# Designing a minibinder for a Dyadobacter collagen-like protein

A surface that mixes charged, polar and greasy groups poses a matching problem: a binder must cover the nonpolar patches while replacing the water it strips from the polar ones. The site on this collagen-like protein from Dyadobacter was such a surface, with aspartates, a lysine, serines and aromatic rings spread over strands, loops and a little helix.

The target sequence, possibly one domain of the protein: MTKKLIPLLFVIAILFQGCKGDDGAPGVDGGTVLGTTFDLTKVNFTAANKYVTSYTFAATSPNVKVLESDLVLIYIYWGQDVLGNALDTWRLMPQTTYDTGLGALIYNFDRTVTDFSIFLDGNVDYSKLPASYTQNQTFRVVIIPSDFSSRKSGTVDYSDYEAVKKFYNIDESKIAKYPAK

The starting binder, 66 residues with three helices: GEPLLSPDQLYQLQRIFAGKFPAGAPPPSDEEVRRQAEQFMNKFKFNDAERRQFLEFVERYIEALR

The two are predicted to dock like this:
Amino acid sequence: MTKKLIPLLFVIAILFQGCKGDDGAPGVDGGTVLGTTFDLTKVNFTAANKYVTSYTFAATSPNVKVLESDLVLIYIYWGQDVLGNALDTWRLMPQTTYDTGLGALIYNFDRTVTDFSIFLDGNVDYSKLPASYTQNQTFRVVIIPSDFSSRKSGTVDYSDYEAVKKFYNIDESKIAKYPAK
Amino acid sequence: GEPLLSPDQLYQLQRIFAGKFPAGAPPPSDEEVRRQAEQFMNKFKFNDAERRQFLEFVERYIEALR
């Protein structure tokens, strides 16, 4: 009698999201770009990198000049909702959790017009965090030009990623992925 | 010897550290800035060479706040 105790690998679902199936409509630019969205994947926070990862907009949004007035939203992937249809969950940063039992862990970020950093914060000893909180993390960055946000009628709750996706017409099939080096 | 912070790491860590002192708050004392710098370097696991490198910035930052 064989007992199977490992039903699913959570991380595999993230790895199979992909730009590699994306094929934009030939010869048509829709003319409306409501922002830029990209993913940062396989991010590790270690003592060697000082629990900081940094990117330039030139590398991650090469076709868009990011302005000081533009809105930069960053979501951390929080796993699949096991109470529903196994849907991905995304939490708006800064994101605080006490779930480790080791104190407050905060996933935080900052930016300029040229670059941004994602870093650990809070009162937890980072060296004691379980690997699931520091290794192989995924972030989704959404950049909304200020003139789009001022001209779009209505409002949206930025902490609700699904509402943001709908409001700004984010096409998840076209999201570029940038794995950490 | 012991590796230093790269120029990119140093820039990003300096910016993250400076973000602890928002412009809308009263200016911090020199002592408060130095205390925060020690906590920052401990939390981020700086080695001795990295600490010396970062403390040079901290002293310039204090002078700029005056």

All structures and effects on binding described here came from a prediction model, not from laboratory measurement. Each candidate carried several swaps in the binder and was compared with the reference, the best design up to that point.

## Candidate 1

Arg15→His, Ile16→Asp, Lys45→Leu and Glu50→Lys gave a much lower predicted affinity. The model could not place this binder reliably, so only the old contacts offered clues. Arg15 had formed salt bridges with target Asp110 and Asp115, Lys45 with target Asp125, and Glu50 with target Lys50. Losing those partners probably hurt, as may putting a charge where Ile16 had covered target Val52 and Phe119.

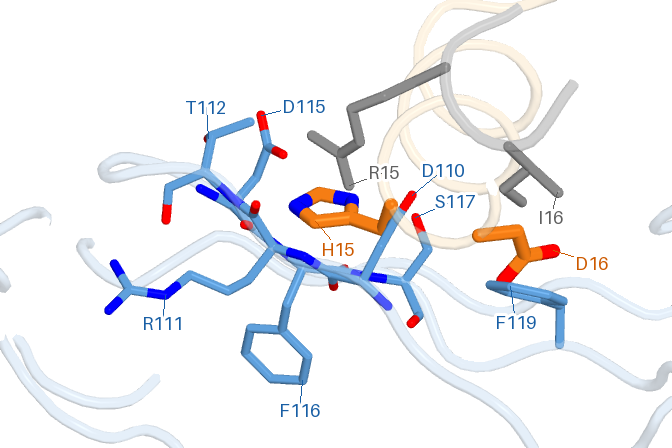
Arg15→His and Ile16→Asp overlaid near target Asp110, Asp115 and Phe119, with old side chains gray, new ones orange and target residues blue. Dashes in these pictures mark polar contacts in a single prediction; the text follows the consensus of the predictions, so the two can differ.

## Candidate 2

With Tyr11→Leu, Leu13→Phe, Ile16→Val and Lys20→Glu, the binder ranked far lower. Its position was uncertain. Tyr11 and Lys20 had only grazed the target, whereas Leu13 had rested against target Lys50. Valine, a carbon shorter than isoleucine, may have covered target Val52 and Phe119 less fully.

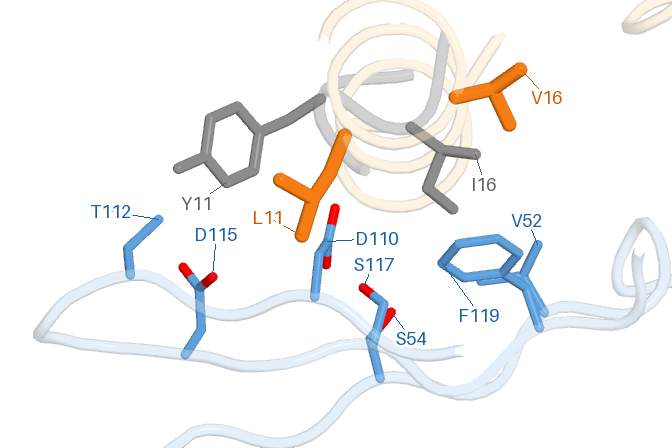
Tyr11→Leu and Ile16→Val overlaid near target Val52, Asp115 and Phe119.

## Candidate 3

Leu5→Phe, Tyr11→Met, Lys43→Met and Glu50→Phe were together predicted to be very damaging. No dependable arrangement emerged. Methionine could not reproduce the hydrogen bond from Lys43 to the backbone of target Gly122, nor phenylalanine the salt bridge from Glu50 to target Lys50.

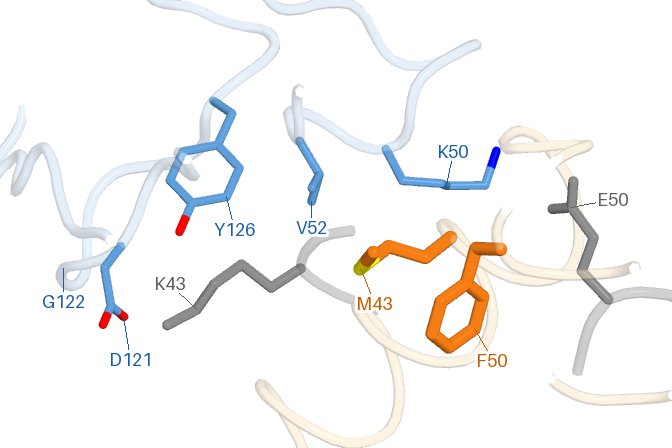
Lys43→Met and Glu50→Phe overlaid near target Lys50, Gly122 and Tyr126.

## Candidate 4

The candidate with Leu5→Phe, Leu13→Val, Phe46→Met and Glu50→Ala came out behind in the prediction. All four original residues had met target Lys50, three through packing and one through charge. A lysine offers both a hydrocarbon stem and a charged tip, and these swaps plausibly disturbed the fit around both, although the binder's placement was unresolved.

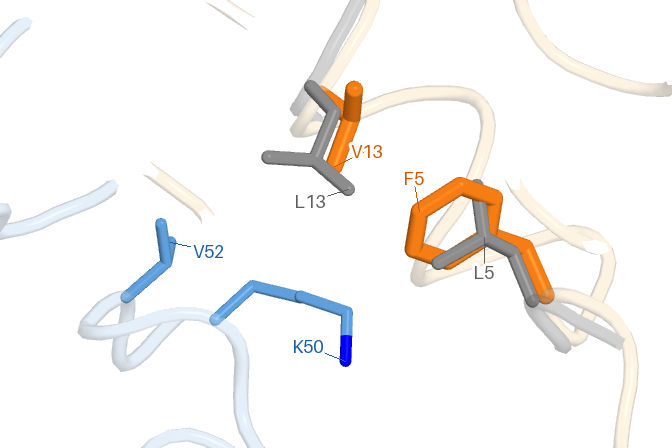
Leu13→Val and Leu5→Phe overlaid near target Lys50 and Val52.

## Candidate 5

Leu5→Phe, Tyr11→Trp, Lys20→Leu and Phe46→Tyr were predicted to destabilize the complex severely. Leu5 and Phe46 had both leaned on target Lys50, and larger replacements may have crowded it. Without a trustworthy structure, that remained a guess.

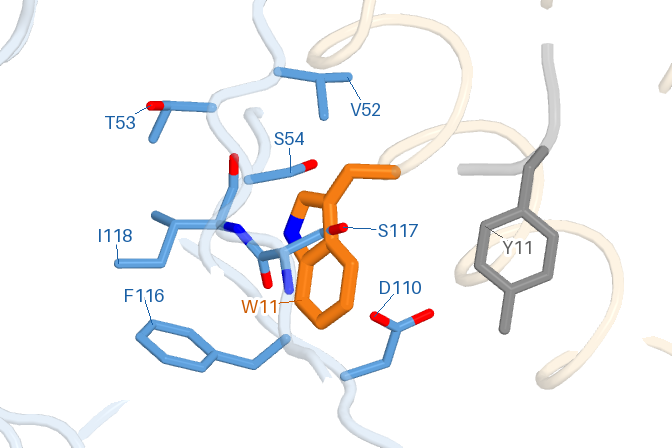
Tyr11→Trp overlaid near target Ser54, Asp110 and Ser117.

## Candidate 6

Predicted affinity was far lower with Gln12→His, Phe44→Arg and Glu56→Arg. Gln12 had hydrogen-bonded to target Ser117, Phe44 had lain against target Lys50, Val52 and Tyr126, and Glu56 had made no lasting contact. The new binder could not be positioned with confidence, and the old contacts did not single out a cause.

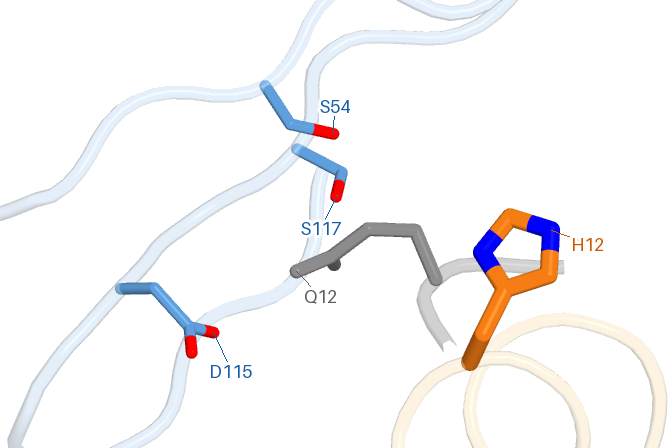
Gln12→His overlaid near target Ser54, Asp115 and Ser117.

## Candidate 7

Ile16→Phe, Phe44→Trp and Lys45→Glu ranked far below the reference. The binding geometry was uncertain, but two packing residues had grown bulkier and may no longer have fitted. Glutamate also put a negative charge where Lys45 had paired with target Asp125, inviting repulsion.

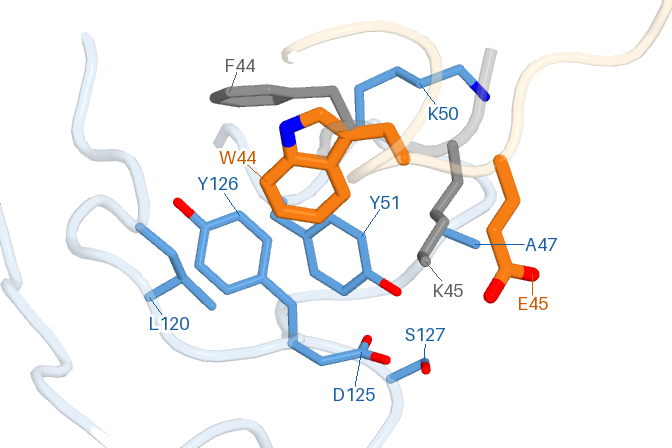
Phe44→Trp and Lys45→Glu overlaid near target Lys50, Asp125 and Tyr126.

## Candidate 8

The combination of Leu5→Ile, Arg15→His and Glu50→Pro was predicted to be highly damaging. No convincing complex formed in the model. Histidine, short and mostly neutral, was probably a poor substitute for arginine at target Asp110 and Asp115. Proline removed the charge partner of target Lys50 and may have strained the third helix.

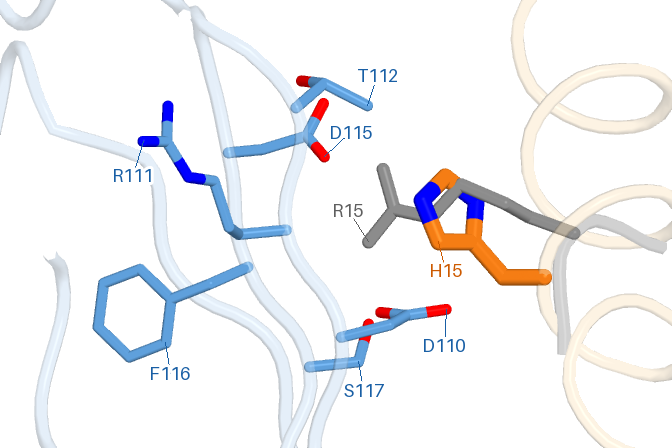
Arg15→His overlaid near target Asp110, Thr112 and Asp115.

## Candidate 9

Gly1→Asn, Gln12→His, Gln39→Glu and Lys43→Arg gave a higher predicted affinity, and this candidate became the reference. His12 hydrogen-bonded to target Ser54 as well as Ser117 and added contact with target Asp115. Arg43 kept the bond to the backbone of target Gly122 and the contact with Tyr126, while also reaching target Asn123. Positions 1 and 39 made no sustained contact, so the two interface swaps were the likelier contributors, though neither was tested alone.

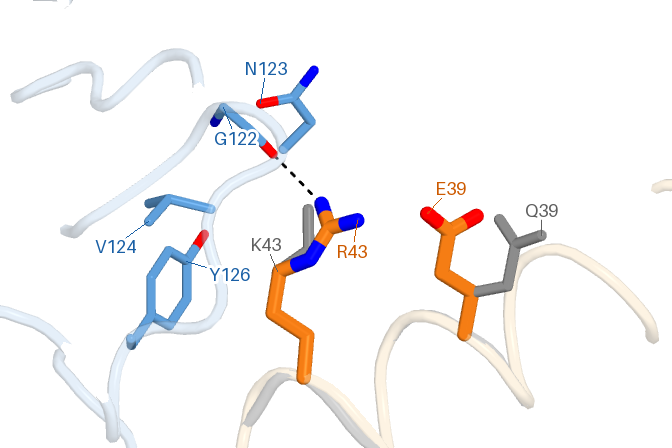
Lys43→Arg and Gln39→Glu, with the old binder overlaid and target Gly122, Asn123 and Tyr126 drawn.

## Candidate 10

Leu5→Trp, Arg43→Ser and Lys45→Ile put the binder far behind in the prediction. Its location was undetermined. Serine was presumably too short to reach target Gly122, Asn123 and Tyr126 as Arg43 had. Isoleucine offered target Asp125 no charge, and tryptophan may have crowded target Lys50.

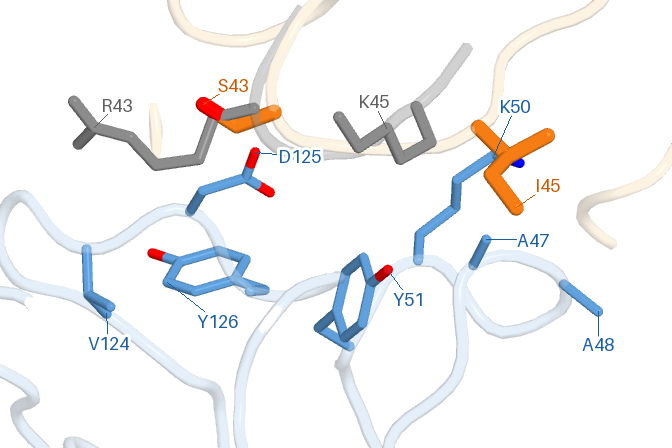
Arg43→Ser and Lys45→Ile overlaid near target Ala47, Asp125 and Tyr126.

## Candidate 11

Gln9→Leu, Phe44→Arg and Lys45→Gln were predicted to stabilize the complex greatly, and all three were carried into the new reference. Leu9 traded a hydrogen bond to the backbone of target Ala48 for packing against target Asn49 and Val52. Arg44 still lay against target Lys50 and Tyr126, as phenylalanine had, but added target Tyr51 and hydrogen bonds to the backbone of target Lys50 and Leu120. Arginine can do both jobs because its long stem ends in a flat group rich in hydrogen-bond donors.

Gln45 gave up the salt bridge to target Asp125 and hydrogen-bonded to target Tyr51. Elsewhere, binder Tyr11 lost a hydrogen bond to target Asp115, and the bond from His12 to target Ser117 gave way to packing. Arg44 had also appeared in candidate 6, so any benefit apparently depended on the surrounding sequence.

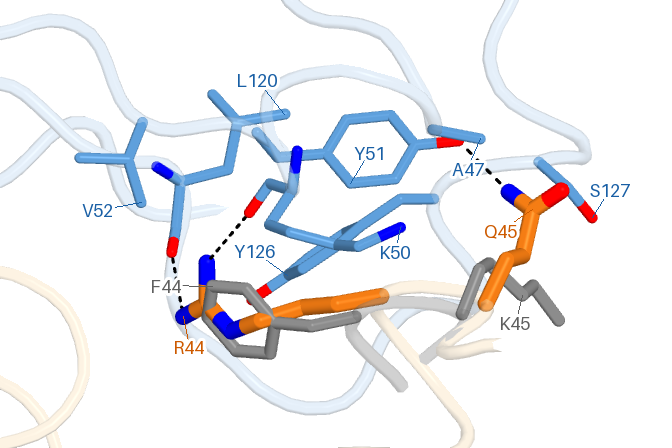
Phe44→Arg and Lys45→Gln beside target Lys50, Tyr51, Leu120 and Tyr126.

## Candidate 12

Ile16→Ser, Phe46→Gln and Glu50→Gln lowered predicted affinity sharply. The model settled on no clear placement. Small, polar serine probably left target Val52 and Phe119 poorly covered, while target Lys50 lost both an aromatic neighbor and its charge partner.

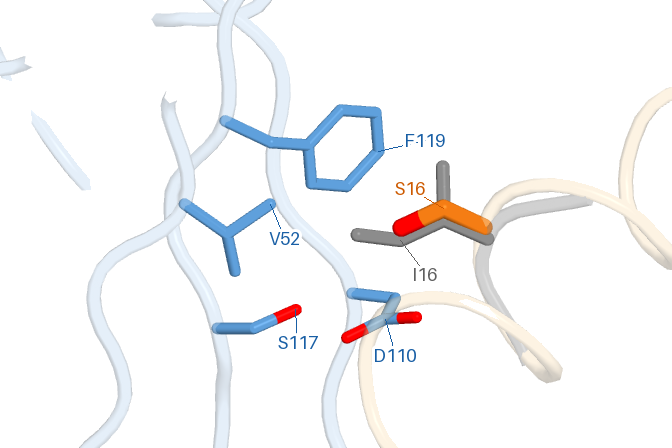
Ile16→Ser overlaid near target Val52 and Phe119.

## Candidate 13

A much lower ranking followed Arg15→Asn, Ile16→Gln, Arg43→Glu and Arg44→Gln. The binder shifted to a different pose, with Asn15 against target Gly79, Gln80 and Asp81, and Gln44 bonded to the backbone of target Ala131 and Ser132. Gln16 and Glu43 only brushed the surface. Removing three arginines and a hydrophobic contact at once had probably left too little to hold the original site.

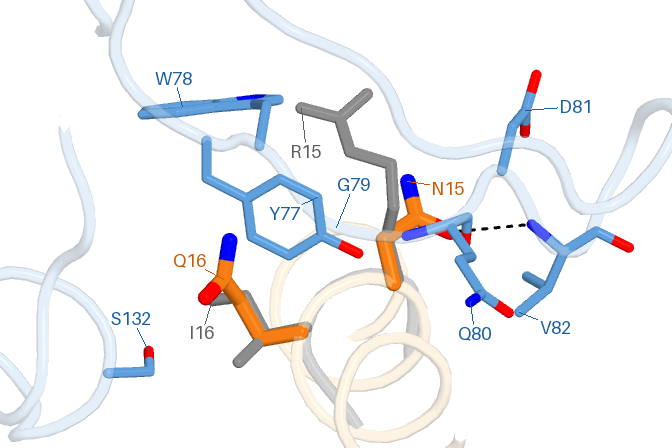
Arg15→Asn and Ile16→Gln, with the old binder overlaid and target Tyr77, Gly79, Gln80 and Asp81 drawn.

## Candidate 14

Leu5→Ile, Ile16→Pro, Lys20→Glu and Phe46→Arg were predicted to destabilize the complex strongly. No reliable structure was available to explain why. Proline may have distorted the first helix where Ile16 had met target Val52 and Phe119, and arginine brought a like charge to where Phe46 had touched target Lys50.

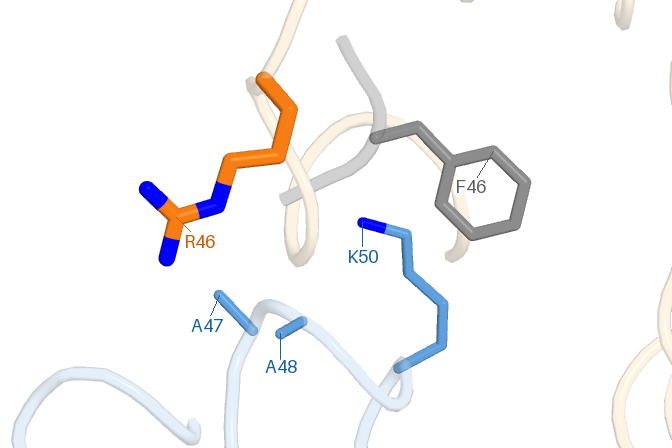
Phe46→Arg overlaid near target Ala47, Ala48 and Lys50.

## Candidate 15

With Arg43→Lys, Arg44→Leu and Gln45→Gly, predicted affinity was lower. Lys43 hydrogen-bonded to the backbone of target Gly122 and Val124 but lost contact with Asn123. Leu44 preserved the packing against target Lys50, Tyr51 and Tyr126 without arginine's backbone bonds, and Gly45 lost the bond to target Tyr51. The losses apparently outweighed the new bonds.

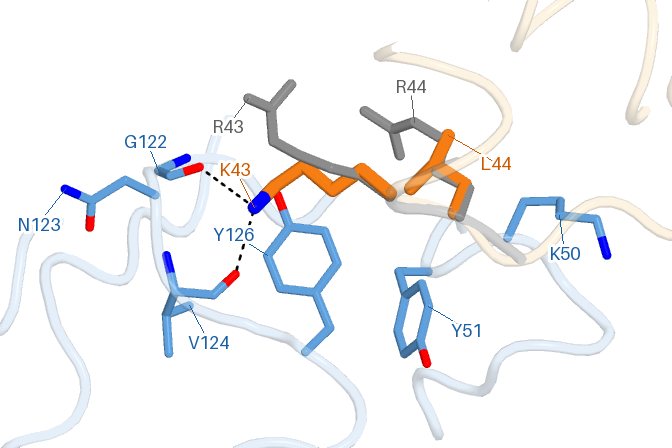
Arg44→Leu and Arg43→Lys, with the old binder overlaid and target Lys50, Tyr51, Gly122 and Tyr126 drawn.

## Candidate 16

Leu9→Ile, Tyr11→Ala, Arg43→Gln and Gln45→Glu came out far behind in the prediction. Ile9 no longer held against target Asn49 and Val52, and Ala11 lost tyrosine's faint contacts. Gln43 bonded to the backbone of target Gly122 and Val124, while Glu45 kept the bond to target Tyr51. Lost packing at position 9 may have mattered, as may a more negative binder facing an aspartate-rich site.

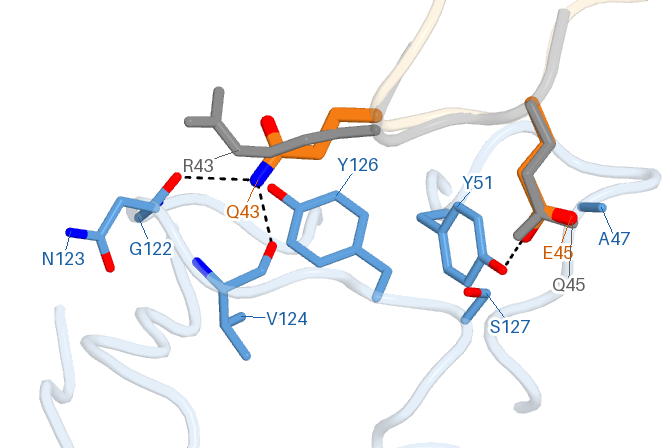
Arg43→Gln and Gln45→Glu beside target Tyr51, Gly122, Val124 and Tyr126.

## Candidate 17

The set Tyr11→Asp, Lys20→Asn, Arg44→Leu and Gln45→Glu was predicted to be severely damaging. Asp11 sat close to the like charge of target Asp115, and Asn20 lost a marginal contact with target Asp121. Leu44 again packed without hydrogen-bonding. Glu45 added a backbone bond to target Lys50, but this apparently could not offset the repulsion and the missing arginine.

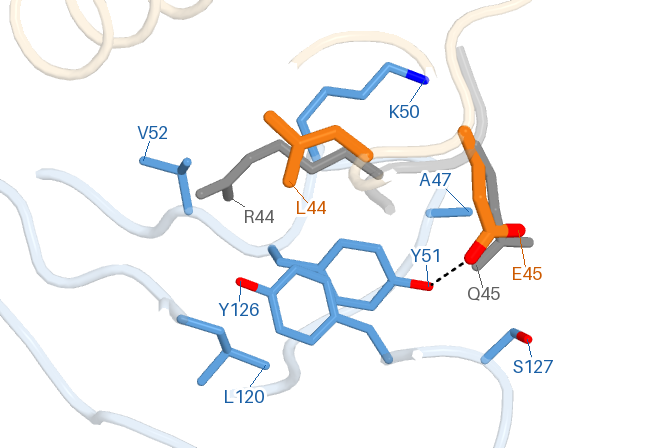
Arg44→Leu and Gln45→Glu beside target Lys50, Tyr51, Leu120 and Tyr126.

## Candidate 18

Leu5→Met, His12→Arg, Leu13→Asn and Val33→Ile ranked below the reference. Arg12 gained hydrogen bonds to target Ser54 and Ser117 and a salt bridge with Asp115, although binder Arg15 lost its packing against target Asp110. Met5 and Asn13 still touched target Lys50, binder Leu9 joined them, and Ile33 stayed off the interface. The contacts did not readily explain the drop.

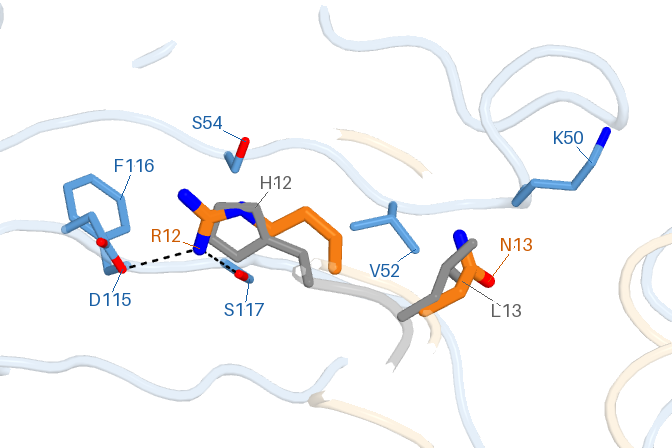
His12→Arg and Leu13→Asn beside target Lys50, Ser54, Asp115 and Ser117.

## What the predictions favored

The best design was candidate 11, which ranked far above the start and had a confidently modelled interface. It carried Gly1→Asn, Gln9→Leu, Gln12→His, Gln39→Glu, Lys43→Arg, Phe44→Arg and Lys45→Gln.

Its sequence: NEPLLSPDLLYHLQRIFAGKFPAGAPPPSDEEVRRQAEEFMNRRQFNDAERRQFLEFVERYIEALR

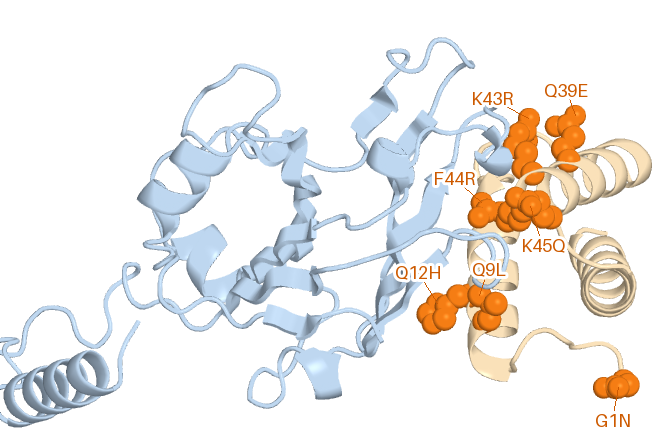
The final complex, with the target pale blue, the binder pale orange and side chains that differ from the start as orange spheres.

Because swaps always came in groups, each preference was an inference. Around target Lys50, the predictions favored hydrophobic Leu5, Leu13 and Phe46, with Glu50 supplying the opposite charge. Along the first helix, they favored Leu9 and Ile16 over target Val52, His12 beside the two target serines, and positively charged Arg15 at target Asp110 and Asp115. At the end of the second helix, they favored long, hydrogen-bond-donating Arg43 and Arg44 against target Tyr126, with Arg44 bonding to the target backbone, followed by neutral, polar Gln45 at target Tyr51.

The predictions argued against replacing Arg15, Ile16 or Glu50, reshaping the hydrophobic group around target Lys50, and placing acidic side chains at binder positions 11 or 45, near the target's aspartates.